# A minibinder against a Shewanella diguanylate cyclase

The target is a diguanylate cyclase from Shewanella septentrionalis, a member of the enzyme family that makes the bacterial messenger cyclic di-GMP. The sequence used here may be just one domain of the protein.

Target sequence: MVLLCALLWEVNRLYVATQRANESLYQQSFKDTLTGLFNRRYLESQLAIHIDHAKRHKEPLCLLVLDVDHFKAFNDQHGHLAGDDCLVTVAKQLEQSLYRPADFIARYGGEEFIVVLPHTDAKDGMQIAERLRLNVSAEKIEYQGQLLSVTISIGCAVLRHSEETAQSLLIAADSALYQAKAAGRNCVKVAVD

Starting binder, 63 residues: MLEDIFEENAEEMRRALEAGVSPEEFAAAFPEEFRAFKARQGGADDDEDDNFRFFYRHVALYL

Structure prediction before any mutation:
């Protein structure tokens, strides 16, 4: 009885330790440490899965690629710590502005974010993108007694063809984003065929 | 096509990406491809650092 209870207690302790270690590995592997958003690795694996699902079920899917406007200038003027606070604030506002359980957001690069919108056509994707853009522009970043703000530009692409891949969809959205930057920033552009 | 221009130097460009060169260094190493990228995308951004980053990312996504 005593030896069995001690063994069961040790097995439970090892089980709990194993679960904590597994959770830590998950966070290290799939989460961005600065923003707490999903990282690039998670986005790349999950986007391919969602595209395959949408193609099989003939469902719309929208991809948004977002980039913080003038981020290098922001860092040059206010320092990299202010830049980190900016990215955290933007990430939080983007996450809070996505209400649907299937939508997800990842930090893809330094100032780049990607939003995956399952079950979403171009019209609804544009509405969501405009909401994200406006909410980021309205948010204030408090740094050393100053209220700062930034805007984002957004490229929007919708799944159109049975031969489309995660790669081709990302290229389309990224090209639309570049056009948004060239058009004066703080706007949304939709990829065209 | 822009992709055809990238294919001529695809192996060298892939090696540069794997070597971890900066976006600015990458554009300097592949100046014809960089010019073609900016021209094809409907005109260059006025911020050259954005042009470097978007060229770098576009090639990385393509390759």

Much of the site lies along a target helix bearing Gln167, Leu170, Ile171, Asp174, Ser175, Leu177, Tyr178, Lys181 and Ala182, with Arg185 in the loop beyond. Beside it are the acidic Asp67, Glu111 and Glu112, along with Arg40, Lys72 and Tyr108. The binder faces this surface with its third and fourth helices and the loop between them.

All structures and binding effects described here are computed predictions, and none has been measured. Each round makes one or two substitutions in the running best, which is initially the starting binder, and compares the result with it.

## The binder's fourth helix and its neighbours

Round 1 combines Asp50Tyr with Leu63Phe, and the design ranks far worse than the start. Binder Asp50 had formed a salt bridge with target Arg185 while lying near the like-charged Glu111, and Leu63 had only grazed target Gln167. The variant cannot be placed reliably on the target, so there are no new contacts to interpret. Neither substitution is kept.

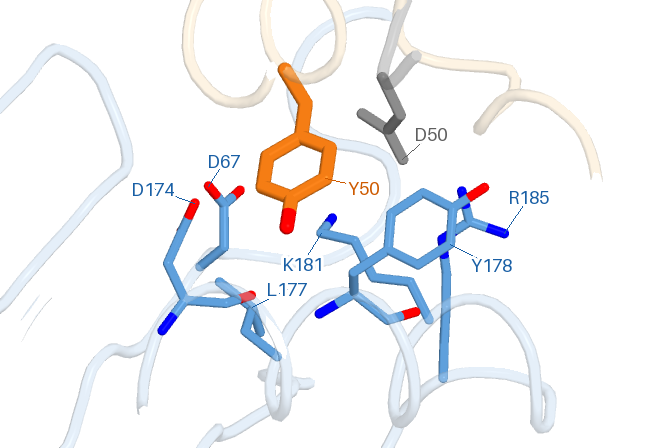
Asp50Tyr is shown with target Tyr178, Lys181 and Arg185, with the old side chain in gray, the new one in orange and target residues in blue. Only one of the repeated predictions is pictured each time, with dashes for its possible hydrogen bonds; the text follows the consensus of the predictions, so the two can differ.

In round 2, Gln41Met and His58Arg give a design that ranks better. On the binder's third helix, Gln41 had hydrogen-bonded to target Ser175 and rested against Tyr178; methionine gives up that side-chain bond and lies against both. On the fourth helix, His58 had hardly reached the target, whereas Arg58 leans on Ile171, forms a salt bridge with Asp174 and hydrogen-bonds to Ser175. Arginine's long stem and charged tip plausibly suit this mixed surface, although the two changes are not tested separately. Both are carried forward.

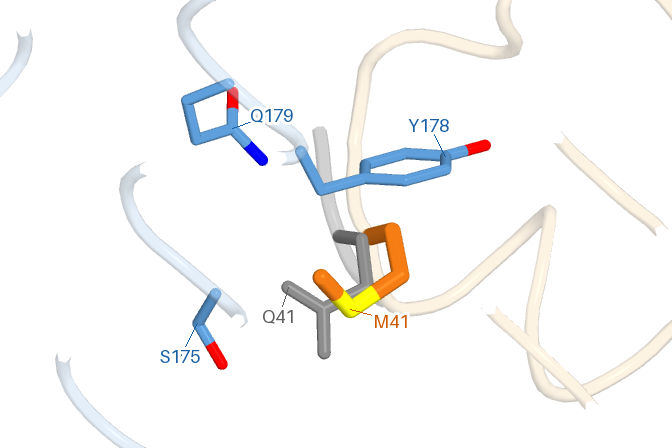
Gln41Met is shown with target Ser175, Tyr178 and Gln179.

## The connecting loop and the surface around target Tyr178

Round 3 introduces Asp45Leu and Asp50Leu, which together rank far better. Both aspartates had paired with target Arg185. Leu45, in the binder's loop, now nestles against target Tyr178, Lys181 and Ala182, and its backbone hydrogen-bonds to Tyr178. Leu50 touches Lys181 and removes a negative charge from near Asp67 and Glu111. An aromatic ring, a lysine stem and an alanine methyl group make a sensible seat for leucine, so nonpolar contact may be worth more here than the lost salt bridges. Both leucines enter the running best.

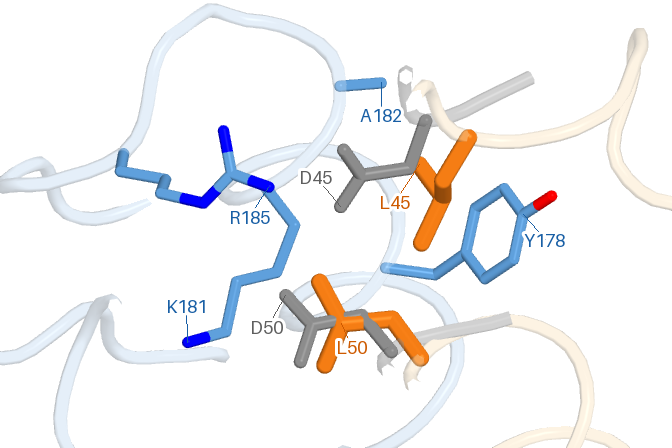
Asp45Leu and Asp50Leu are shown with target Tyr178, Lys181, Ala182 and Arg185.

Met41Ala with Leu45Thr, in round 4, ranks worse. Ala41 still touches target Tyr178 but loses the contact with Ser175 and a backbone hydrogen bond to Gln179. Thr45 retains only Ala182 from leucine's seat, and binder Gly43 loses its backbone bond to Tyr178. Some salt bridges also shift, but the smaller side chains probably leave this surface too thinly covered. The running best stands.

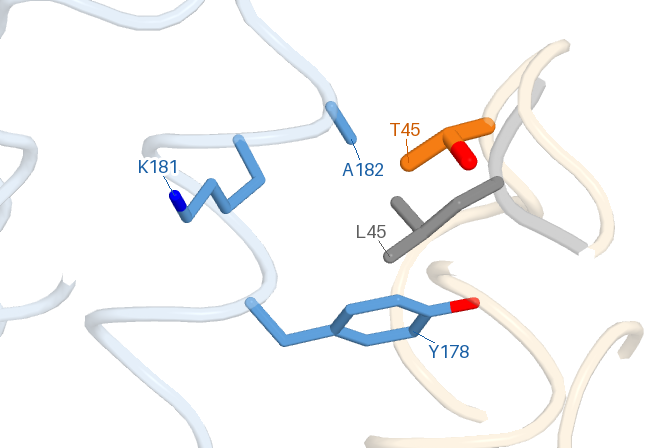
Leu45Thr is shown with target Tyr178, Lys181 and Ala182.

Round 5 tries Asp47Phe and Phe54Met, and the result ranks far worse. Binder Asp47 had only brushed target Arg185, while Phe54, on the fourth helix, had sat among Asp174, Leu177, Tyr178 and Lys181. No dependable arrangement of the complex emerges. Losing such a well-surrounded ring is a reasonable suspect, but the new phenylalanine in the loop could also be responsible. Both changes are dropped.

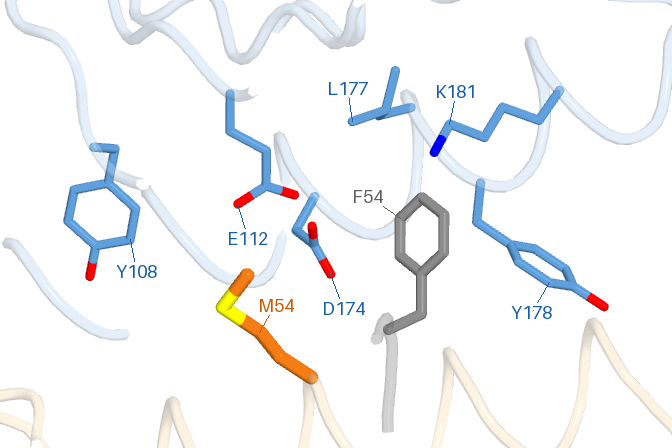
Phe54Met is shown with target Asp174, Leu177, Tyr178 and Lys181.

## The fourth helix and the target's charged residues

The single substitution of round 6, Ala60Glu, ranks better. Binder Ala60 had no lasting contact with the target, and the longer, negatively charged glutamate reaches Arg40 to form a salt bridge. There are apparent costs: in this model binder Arg57 lets go of Asp174 and lies near the like-charged Arg40, and Leu45 loses its backbone bond to Tyr178. The new charge pair is the likeliest source of the net gain, and Glu60 is retained.

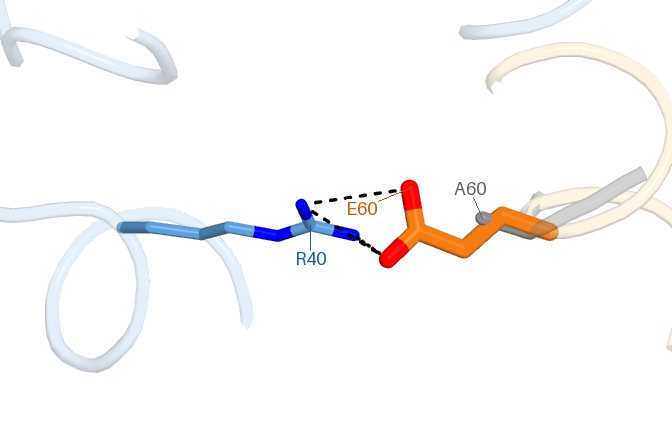
Ala60Glu is shown with target Arg40.

Round 7 pairs Leu50Asp with Tyr62Leu, and this design ranks better than the running best. Binder position 50 returns to its original residue, trading contact with target Lys181 for the salt bridge to Arg185, despite the nearby Asp67 and Glu111. Tyr62 had no steady partner, but Leu62 settles on target Ile171, a natural match between aliphatic side chains. Binder Arg57 also comes to rest against Glu112 and is no longer close to Arg40. Both substitutions are kept. Leucine at 50 is evidently dispensable here, which suggests that Leu45 mattered more in round 3.

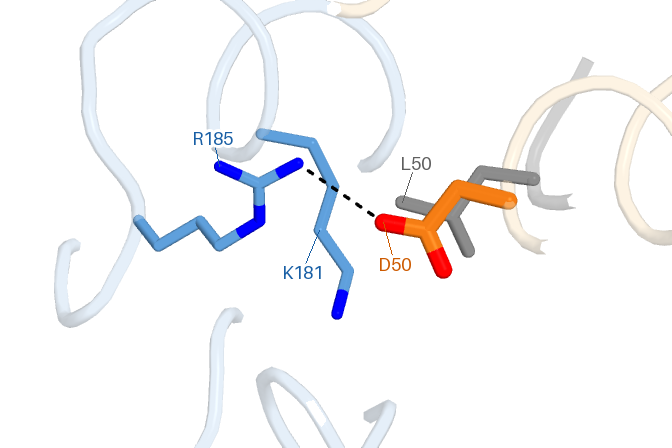
Leu50Asp is shown with target Lys181 and Arg185.

With Arg53Glu and Arg58Gln, round 8 ranks far worse. Binder Arg53 had formed salt bridges with target Asp67, Glu111 and Glu112; glutamate loses them and places its own negative charge near Glu112. Gln58 can hydrogen-bond to Asp174 and Ser175 but lacks arginine's salt bridge and its contact with Ile171. Reversing a charge beside an acidic cluster looks like the greater harm, though both changes may contribute. The arginines stay.

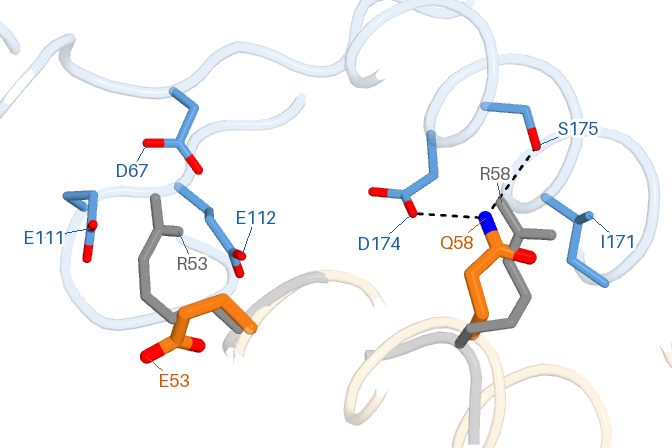
Arg53Glu and Arg58Gln are shown with target Asp67, Glu111, Glu112, Ile171, Asp174 and Ser175.

## Binder positions 45 to 57, from target Tyr178 to Glu112

Round 9 makes only Leu45Arg, which ranks far worse. Arginine touches the same target residues as leucine, Tyr178, Lys181 and Ala182, and hydrogen-bonds to the backbone of Tyr178, while binder Gly43 loses its bond to that residue. These contacts hardly explain so large a drop. Arginine may be a poorer fit in shape, or unwelcome in a region that already holds the positive Lys181 and Arg185. Leu45 remains.

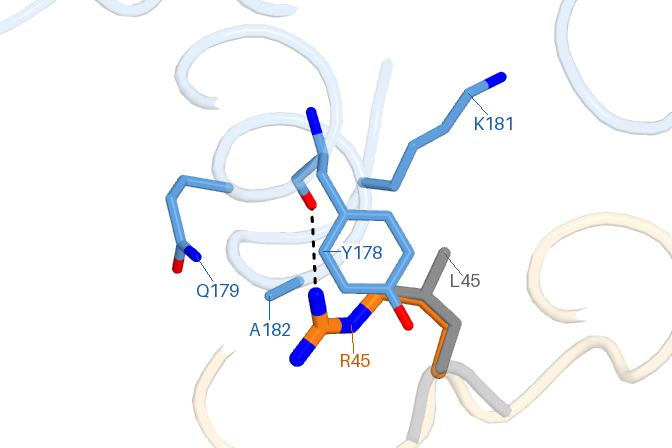
Leu45Arg is shown with target Tyr178, Lys181 and Ala182.

Leu45Ala and Phe54Met follow in round 10, and the pair ranks far worse. Ala45 only skims target Tyr178 and Arg185. Met54 holds on to Leu177 and Tyr178 but loses Asp174 and Lys181. Binder Asp50 picks up a salt bridge with Lys181, which evidently does not compensate. The likely problem is reduced nonpolar contact at two neighbouring spots, and the variant is set aside.

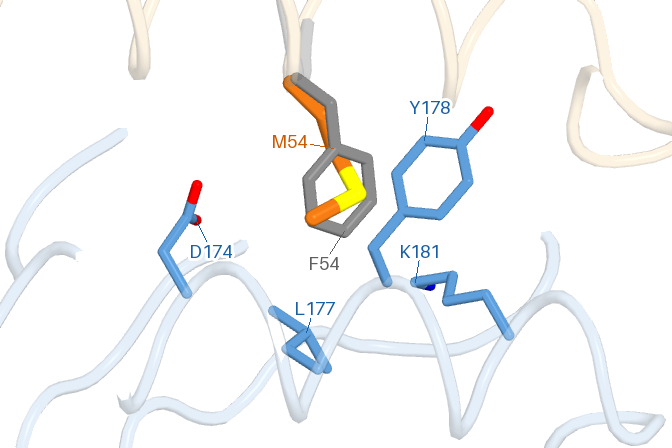
Phe54Met is shown with target Asp174, Leu177, Tyr178 and Lys181.

In round 11, the design carrying Phe54Val and Arg57Tyr ranks far worse. The short valine reaches only Tyr178 of the target residues that surrounded the phenyl ring. In the running best, binder Arg57 lies against Tyr108 and forms salt bridges with Glu112 and Asp174, whereas the uncharged Tyr57 makes just a glancing contact with Gly110. Either loss could account for the result, and neither change is adopted.

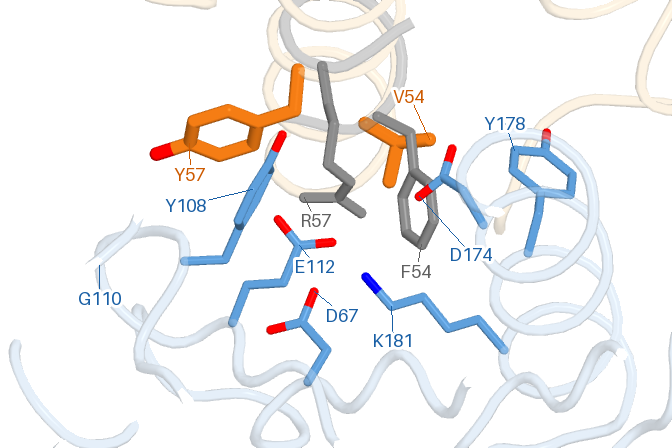
Phe54Val and Arg57Tyr are shown with target Tyr108, Gly110, Glu112, Asp174, Tyr178 and Lys181.

Round 12 brings Leu45Met together with Arg53Tyr and ranks far worse. Met45 preserves leucine's contacts with target Tyr178, Lys181 and Ala182. Tyr53, however, offers only a hydrogen bond to Glu112 where arginine had paired with the whole acidic cluster. This points to the missing positive charge at 53, in agreement with round 8, without clearing methionine at 45. The running best is unchanged.

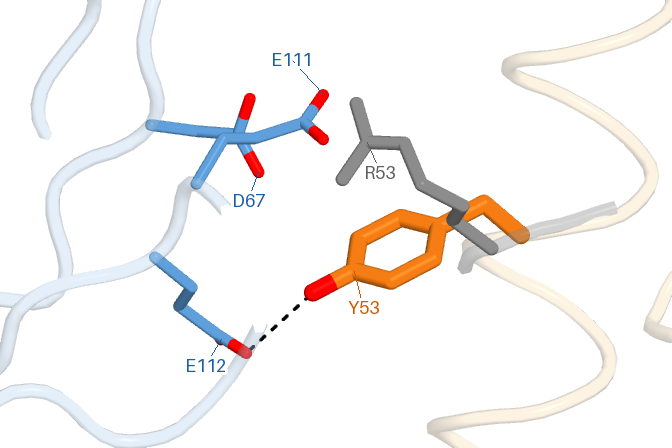
Arg53Tyr is shown with target Asp67, Glu111 and Glu112.

For round 13 the substitutions are Ile5Ala and Leu45Ala, and the design ranks far worse. Position 5, in the binder's first helix, has no regular target contact with either side chain. Ala45 makes a backbone hydrogen bond to target Tyr178 but no longer fills the space against Tyr178, Lys181 and Ala182. That is the probable cause, although an effect of Ile5Ala on the binder's own fold cannot be excluded. Both are discarded.

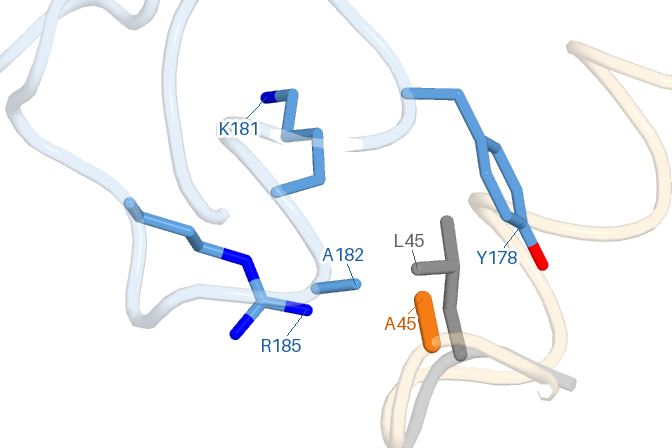
Leu45Ala is shown with target Tyr178, Lys181, Ala182 and Arg185.

## Binder side chains flanking target Tyr178

Round 14 places Asp50Tyr and Asn51Phe at the start of the fourth helix, and it ranks far worse. Tyr50 gives up the salt bridge with target Arg185 to lie against Tyr178 and Lys181. Phe51 presses on Tyr178, which asparagine had scarcely touched. Meanwhile binder Phe37 loses Tyr178, and Met41 loses Ser175 and Gln179. The added rings may be crowding the third helix out of position, and they are not kept.

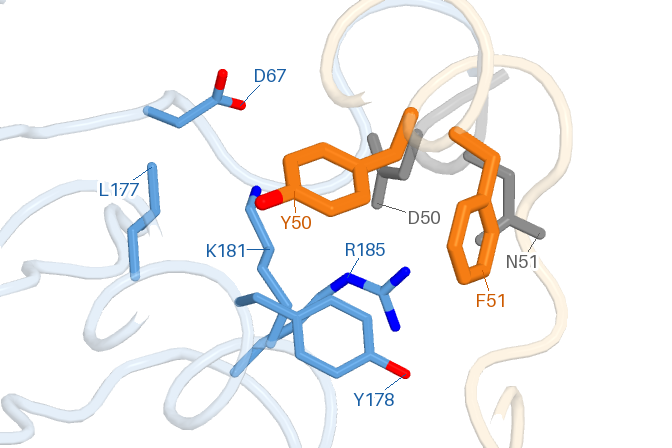
Asp50Tyr and Asn51Phe are shown with target Tyr178, Lys181 and Arg185.

Met41Ala and Ala44Pro, in round 15, rank about the same as the running best, which stays in place. Ala41 loses target Ser175 but keeps both the contact with Tyr178 and the backbone bond to Gln179. In the loop, Pro44 grazes Tyr178 much as alanine did. Unless proline is masking a loss, methionine at 41 adds little. By inference, Leu45Thr was the more costly change in round 4, and His58Arg may have been the more useful one in round 2.

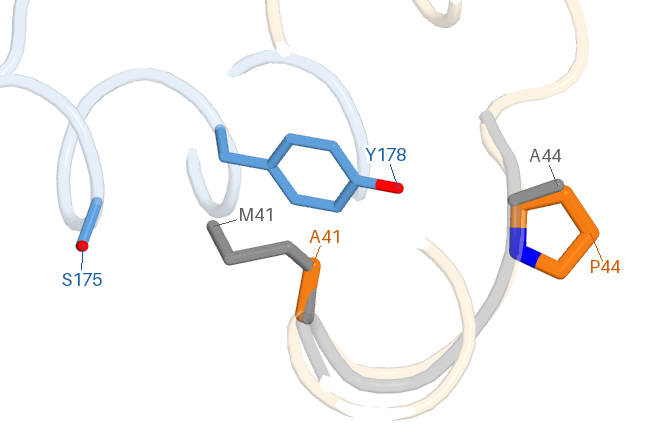
Met41Ala and Ala44Pro are shown with target Ser175 and Tyr178.

## The complete interface

The best design overall comes from round 7. It differs from the start by Gln41Met, Asp45Leu, His58Arg, Ala60Glu and Tyr62Leu, ranks far better than the starting binder, and has a confidently predicted interface.

Final sequence: MLEDIFEENAEEMRRALEAGVSPEEFAAAFPEEFRAFKARMGGALDDEDDNFRFFYRRVELLL

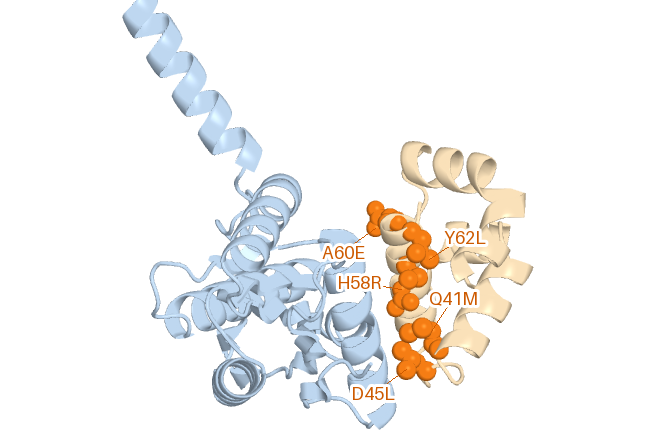
The whole final complex is shown with the target in pale blue, the binder in pale orange and the side chains that differ from the start as orange spheres.

The predictions favor a binder that covers the surface around target Tyr178 with well-fitted nonpolar side chains: leucine at binder position 45 and phenylalanine at 54, supported by Phe37. Further along the target helix, binder Leu61 and Leu62 cover Ile171. Positions 41 and 44 appear more tolerant.

They also favor matching the surrounding charges. Binder Arg53 faces target Asp67, Glu111 and Glu112, Arg57 spans Glu112 and Asp174, and Arg58 engages Asp174 and Ser175. Acidic side chains suit the edges, with binder Glu60 meeting target Arg40, and Asp46 and Asp50 meeting Arg185.

The changes to avoid, on these predictions, are small or charged residues at 45, smaller replacements for Phe54, loss of the arginines facing the acidic residues, and extra aromatic bulk at 50 and 51. Most of these warnings come from paired substitutions, so they are firmer about each region than about any single residue.